# Reading a minibinder interface, substitution by substitution

Our target is type VII secretion system extracellular protein A, from Bacillales: MAMIKMSPEEIRAKSQSYGQGSDQIRQILSDLTRAQGEIAANWEGQAFSRFEEQFQQLSPKVEKFAQLLEEIKQQLNSTADAVQEQDQQLSNNFGLQ

We start from this 63-residue minibinder: SMRETIKIAMSLAIELLEKVKEMVGDVSSEKIFKEELEKLKEEMAETISWMLKQAREMLKKLS

Predicted structure:
Amino acid sequence: MAMIKMSPEEIRAKSQSYGQGSDQIRQILSDLTRAQGEIAANWEGQAFSRFEEQFQQLSPKVEKFAQLLEEIKQQLNSTADAVQEQDQQLSNNFGLQ
Amino acid sequence: SMRETIKIAMSLAIELLEKVKEMVGDVSSEKIFKEELEKLKEEMAETISWMLKQAREMLKKLS
């Protein structure tokens, strides 16, 4: 049976991409919040009220999504640490435990 | 003008919403959070599609 396993370096690289994704989407949410604020300051009417309501629903979901990406990053880093530690112990045969 | 300011802000909002939709759809699922991540992706994509439709209709009225 052949098993493909990611190295600690590969796992950490994947972890970094999740962190970068989280940072990018949070920046876009900030920009979108500013744009929505400009529309709100200048627009009156029912059509915009519905758009604003949807934005209020979207914003916390984007924040949760960014937070989940950060949690995935943290779990991948912990996995990389565990794999690295296990490899060191196996390499030492009876190394420190 | 007030009208032009709203057009510029609405055009920017459309661009940012499209970018969010693309980034969310491009994120790969990991096994450890796959179900929660996919649920959020679906909910965000639905909301963004609705907002894009509304924003485009509002922009047409300003044209």

The site is mostly helical. The binder's first helix lies along target Ile28, Leu32 and Ile39, its second along target Phe51, Leu58 and Phe65, and the connecting loop meets target Tyr18 and Ile72. Every structure and binding effect here is computed, and none is measured. Each trial is compared with the parent, the best design so far.

## Lys19Glu/Glu36Leu

The Lys19Glu/Glu36Leu variant, modelled with the target, is seemingly a far weaker binder. In the parent, binder Lys19 touches target Ile28, and binder Glu36 touches target Leu68. One substitution reverses a charge and the other removes one, but the variant cannot be placed reliably, so we cannot trace the damage. We keep the parent.

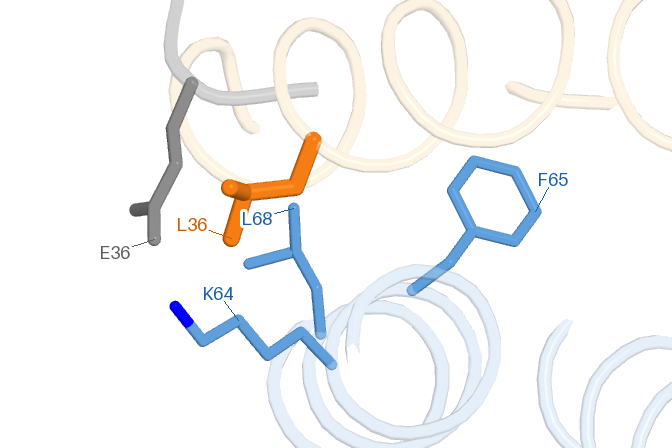
Glu36Leu laid onto the parent's pose, with the old side chain gray, the new one orange, and target Lys64, Phe65 and Leu68 blue. Each close-up shows one of several predicted models, with close polar atoms joined by dashes; the text follows the consensus of the predictions, so the two can differ.

## Glu36Arg

Glu36Arg is predicted to leave binding about as it is. The arginine, on the second helix, still touches target Leu68 and adds a salt bridge to target Glu71. Meanwhile, binder Glu30 loses target Tyr18 and Ile72, perhaps cancelling the benefit. The parent stays.

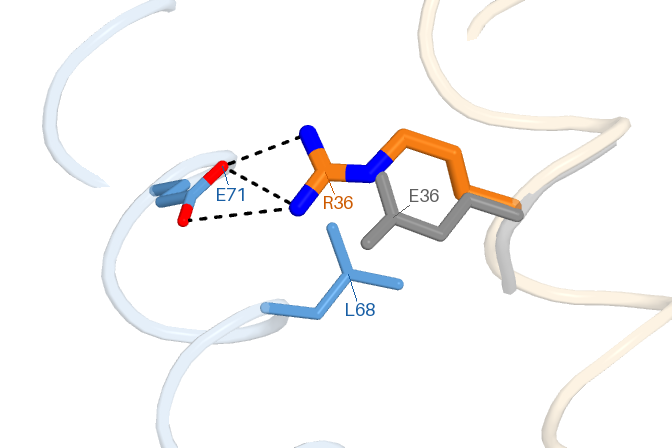
Glu36Arg beside target Leu68 and Glu71.

## Gly25Glu/Asp26Ala

Carrying Gly25Glu/Asp26Ala, the binder forms a far stronger predicted interaction than the parent does. Neither position holds a steady target contact, before or after. Binder Ile32 gains target Leu76, while binder Glu30 loses target Lys14 and Tyr18, which hardly explains the result. Replacing a flexible glycine may steady the end of the first helix, though we cannot credit either substitution alone. This becomes the parent.

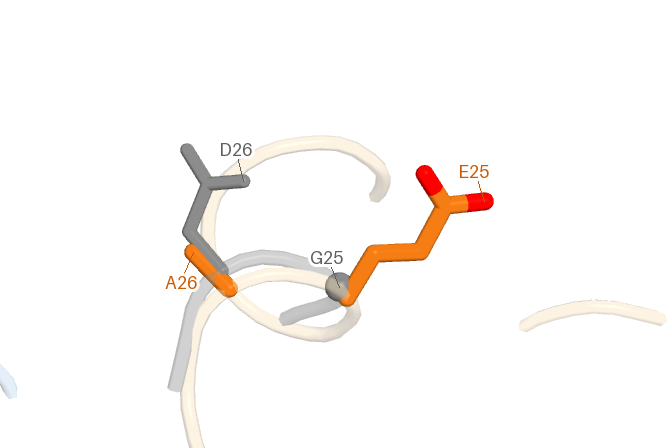
Gly25Glu/Asp26Ala, with no target residue near enough to draw.

## Ser29Glu/Met51Leu

With Ser29Glu/Met51Leu, the predicted interaction is undermined. In the binder's loop, position 29 gives up its faint contact with target Tyr18 and Ile72. On the second helix, leucine keeps methionine's target partners, Phe51, Gln54, Phe55 and Leu58. Elsewhere, the first helix loses several contacts, including a backbone hydrogen bond to target Tyr18, although others form. Either the added charge or the branched side chain could be responsible, and we keep neither.

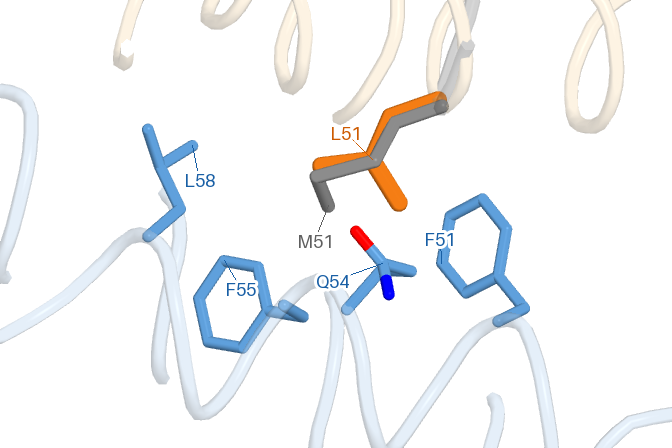
Met51Leu among target Phe51, Gln54, Phe55 and Leu58.

## Trp50Phe

Modelled in the complex, the Trp50Phe variant seems no different as a binder. Either ring on the second helix rests against target Arg50 and Gln54, suggesting that the smaller aromatic is enough. We stay with tryptophan.

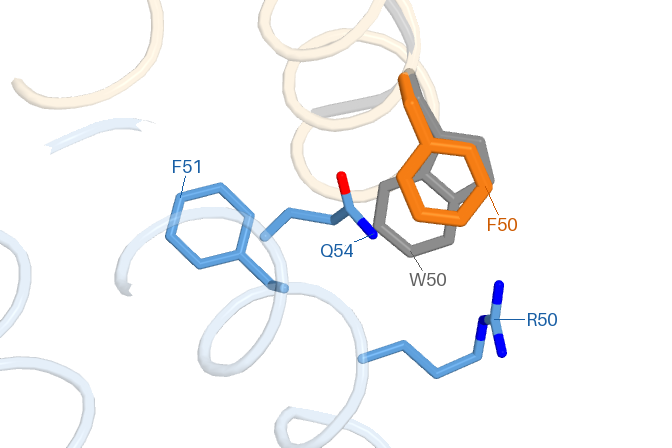
Trp50Phe beside target Arg50, Phe51 and Gln54.

## Met51Glu/Gln54Tyr

Met51Glu/Gln54Tyr leaves computed binding essentially unchanged. The glutamate keeps three of methionine's partners but loses target Leu58. Binder Gln54 only grazes target Phe51, whereas tyrosine lies against that ring and the target's Arg50 and Gln54. A loss and a gain may be balancing, but this pair alone cannot tell us. The parent stands.

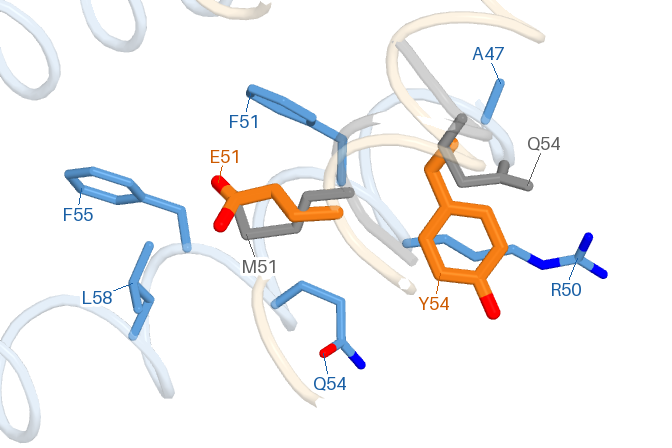
Met51Glu/Gln54Tyr with target Ala47, Arg50, Phe51, Gln54, Phe55 and Leu58.

## Glu36Phe/Leu62Lys

Carrying Glu36Phe/Leu62Lys, the binder is expected to hold the target far more weakly. Phenylalanine retains target Leu68 but forfeits the salt bridge that this parent's Glu36 makes with target Lys64. Near the binder's end, lysine loses leucine's contact with target Trp43, and first-helix contacts rearrange too. Losing either the charge pair or the hydrophobic contact could be costly. Both substitutions are dropped.

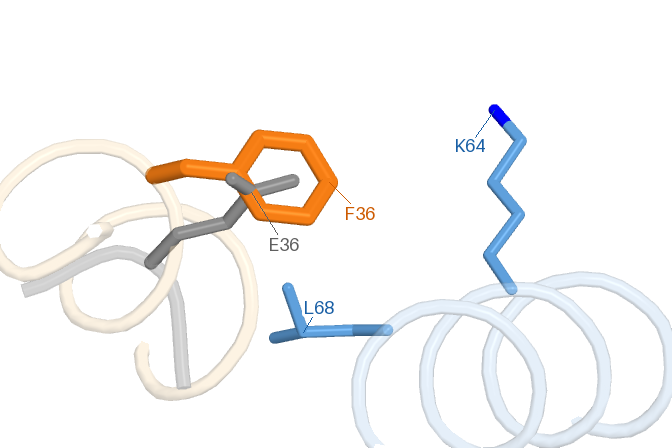
Glu36Phe beside target Lys64 and Leu68.

## Thr47Asp

Due to Thr47Asp, the modelled interaction is weakened. Yet aspartate, on the second helix, keeps threonine's contacts with target Gln54 and Leu58, adding a hydrogen bond to the former and a salt bridge to target Lys61. The contacts do not explain the loss; perhaps stripping water from a charge beside leucine costs more than the new bonds repay. Threonine stays.

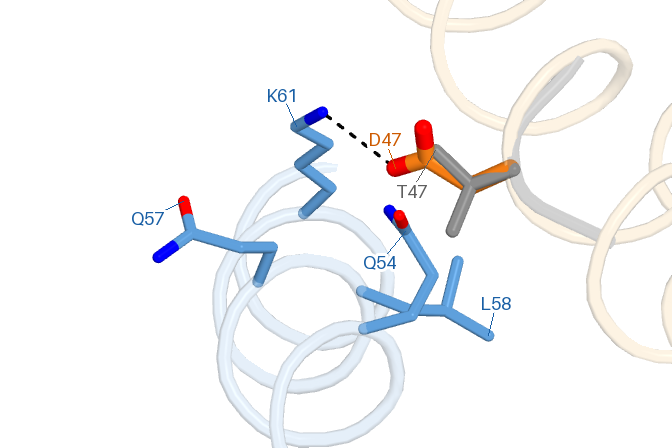
Thr47Asp with target Gln54, Gln57, Leu58 and Lys61.

## Thr5Ile

The Thr5Ile variant, as modelled, appears to be a weaker binder. Early in the first helix, threonine only brushes target Glu38, while isoleucine presses against it. A hydrophobic group may be a poor partner for that acid. Farther away, binder Ile32 also loses target Ile72 and Leu76, so the cause need not be local. We keep the parent.

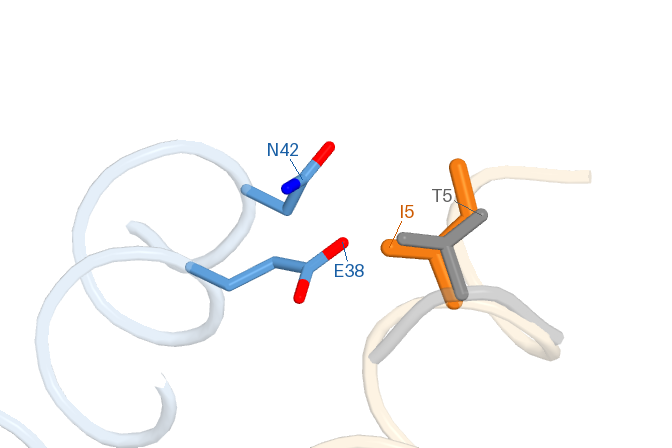
Thr5Ile near target Glu38 and Asn42.

## Leu16Ile/Met44Trp

Leu16Ile/Met44Trp greatly weakens predicted binding. The pose shifts, and binder position 16 trades target Asp31 and Leu32 for Ile25, Leu29 and Val62, keeping Ile28. Tryptophan retains methionine's target partners, Leu58, Lys61, Val62 and Phe65. Its bulk may displace the binder, though isoleucine's different branching could also matter. Neither goes forward.

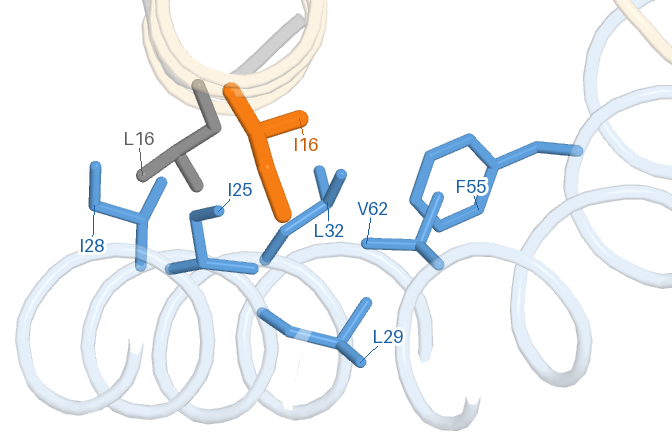
Leu16Ile, with the parent laid onto the new pose, among target Ile25, Ile28, Leu29, Leu32, Phe55 and Val62.

## Met51Glu

Carrying Met51Glu alone, the binder forms a weaker computed interaction than the parent. Glutamate makes a hydrogen bond to the backbone of target Phe55 but again loses target Leu58. A charge probably suits this largely hydrophobic patch poorly. Since Met51Glu/Gln54Tyr matches the same parent, we can now infer that the tyrosine compensates there. Methionine stays.

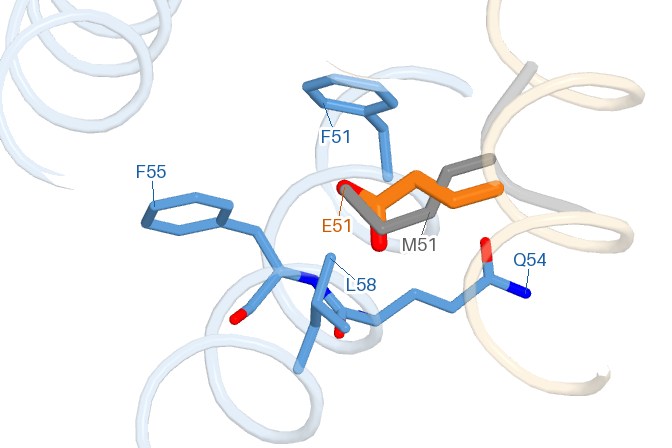
Met51Glu among target Phe51, Gln54, Phe55 and Leu58.

## Leu17Val

Due to Leu17Val, the predicted interaction is reinforced. Leucine touches target Leu32 and Phe51, whereas valine has no lasting target contact. Target Ile39 now meets binder Met2, Thr5 and Ile6 instead of Ala9 and Met10. The shorter side chain may let the first helix settle more comfortably, although similar rearrangements accompany some much poorer variants and cannot alone explain the gain. This is our new parent.

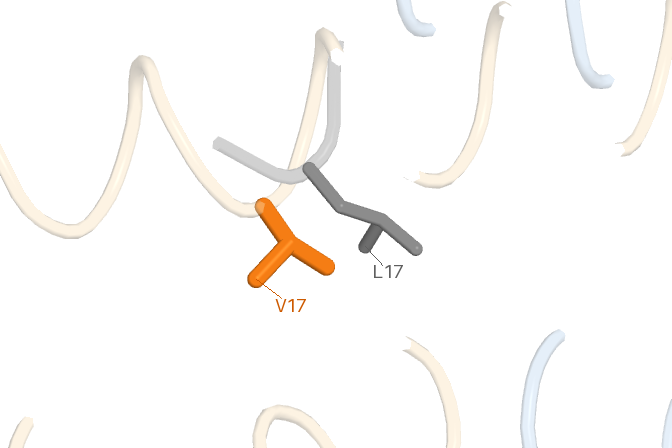
Leu17Val, with the previous parent laid onto the new pose and no target residue near enough to draw.

## Ala9Ile/Leu37Pro

The Ala9Ile/Leu37Pro variant, modelled with the target, looks like a much weaker binder. Alanine skims target Leu32, Ala35 and Ile39; isoleucine engages all three, plus target Gln36 and Phe48. Proline keeps target Leu68 but loses Phe65. Because proline lacks the backbone hydrogen that a helix needs, it is the likelier culprit, though it is not tested alone. The parent stays.

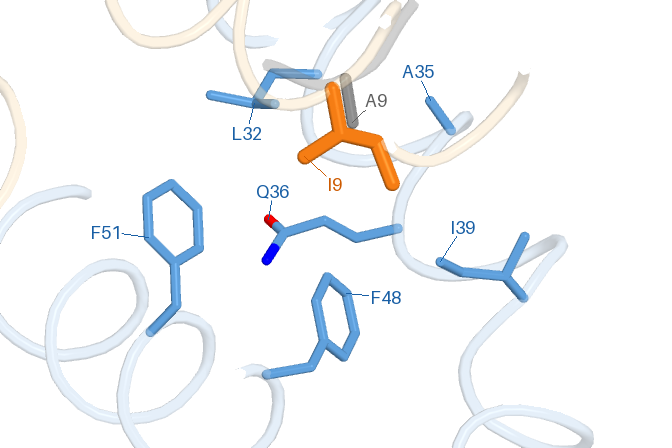
Ala9Ile among target Leu32, Ala35, Gln36, Ile39, Phe48 and Phe51.

## Ile32Glu/Met44Ile

Ile32Glu/Met44Ile is expected to leave binding much as it is. In the loop, glutamate gives up isoleucine's contacts with target Ile72 and Gln75. On the second helix, the new isoleucine keeps target Leu58, Lys61 and Val62 and adds Phe65. These effects may offset each other, or both may be small. We keep the parent.

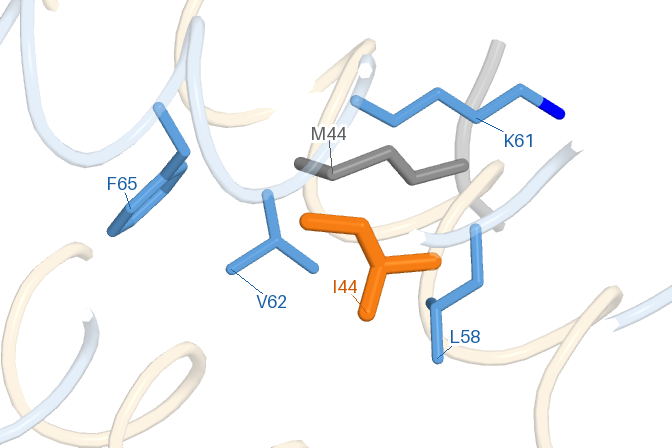
Met44Ile with target Leu58, Lys61, Val62 and Phe65.

## Ala9Val/Phe33Arg

Carrying Ala9Val/Phe33Arg, the binder roughly matches the parent in predicted strength. Valine sits against target Leu32, Ala35, Ile39 and Phe51, making fuller contact than alanine. In the loop, arginine preserves phenylalanine's contacts with target Leu68 and Ile72, forms a salt bridge with target Glu71 and hydrogen-bonds to target Gln75. The extra contacts bring no clear net benefit, so the parent stands.

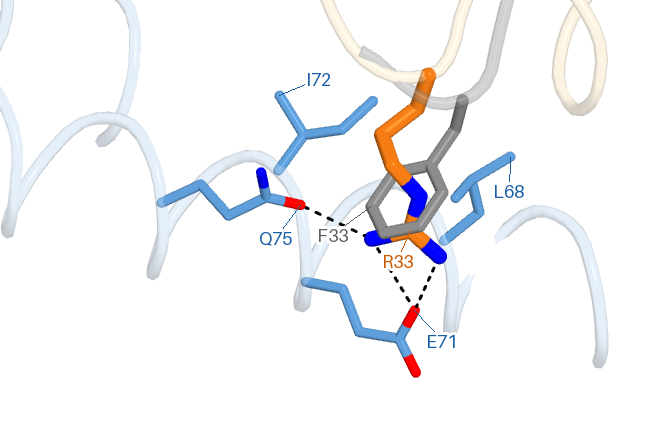
Phe33Arg beside target Leu68, Glu71, Ile72 and Gln75.

## Ala26Val

With Ala26Val, the computed interaction is essentially undisturbed. In this parent, binder Ala26 makes a backbone hydrogen bond to target Tyr18. Valine keeps that bond and also leans on the tyrosine, apparently to little effect. Alanine stays.

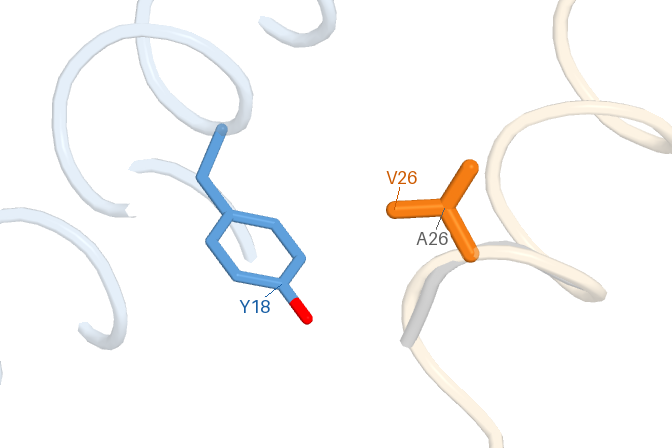
Ala26Val beside target Tyr18.

## Leu17Val/Gly25Glu/Asp26Ala

Our best design overall carries Leu17Val/Gly25Glu/Asp26Ala and is predicted to bind far better than the starting design, with a confidently modelled interface.

Here is its sequence: SMRETIKIAMSLAIELVEKVKEMVEAVSSEKIFKEELEKLKEEMAETISWMLKQAREMLKKLS

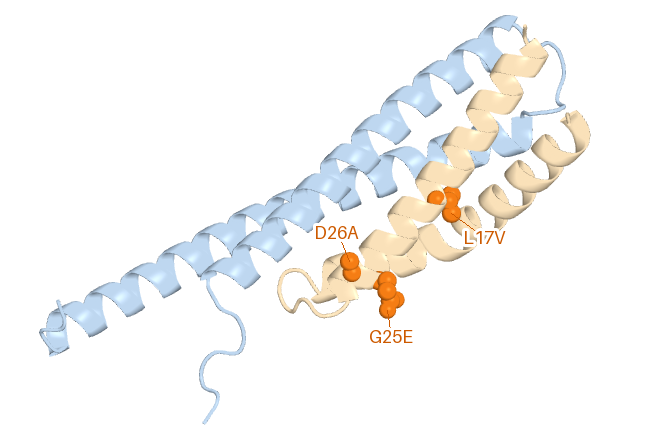
The whole complex, with the target pale blue, the binder pale orange and the Leu17Val/Gly25Glu/Asp26Ala side chains as orange spheres.

So what does this target want? The predictions favor a hydrophobic face spread across both helices. On the first, binder Met2 and Ile6 cover target Ile39 and Trp43, while binder Leu16, Val20 and Met23 cover the surface around target Ile25, Ile28 and Phe65. On the second, binder Leu37, Leu40, Met44 and Met51 follow the strip from target Leu68 to Phe51. Between them, binder Phe33 meets target Leu68 and Ile72, and binder Glu30 pairs with target Lys14.

Within the binder, the predictions favor the smaller valine at 17, glutamate and alanine together at 25 and 26, threonine at 5 and 47, and methionine at 51. Either tested aromatic serves at 50, and either charge at 36. They argue against an acid on its own at 47 or 51. Less certainly, because these come in pairs, they discourage proline at 37, tryptophan at 44, hydrophobic residues at 36 and lysine at 62. Above all, extra contacts do not guarantee stronger predicted binding: here the gains come from substitutions whose new side chains make no steady contact with the target.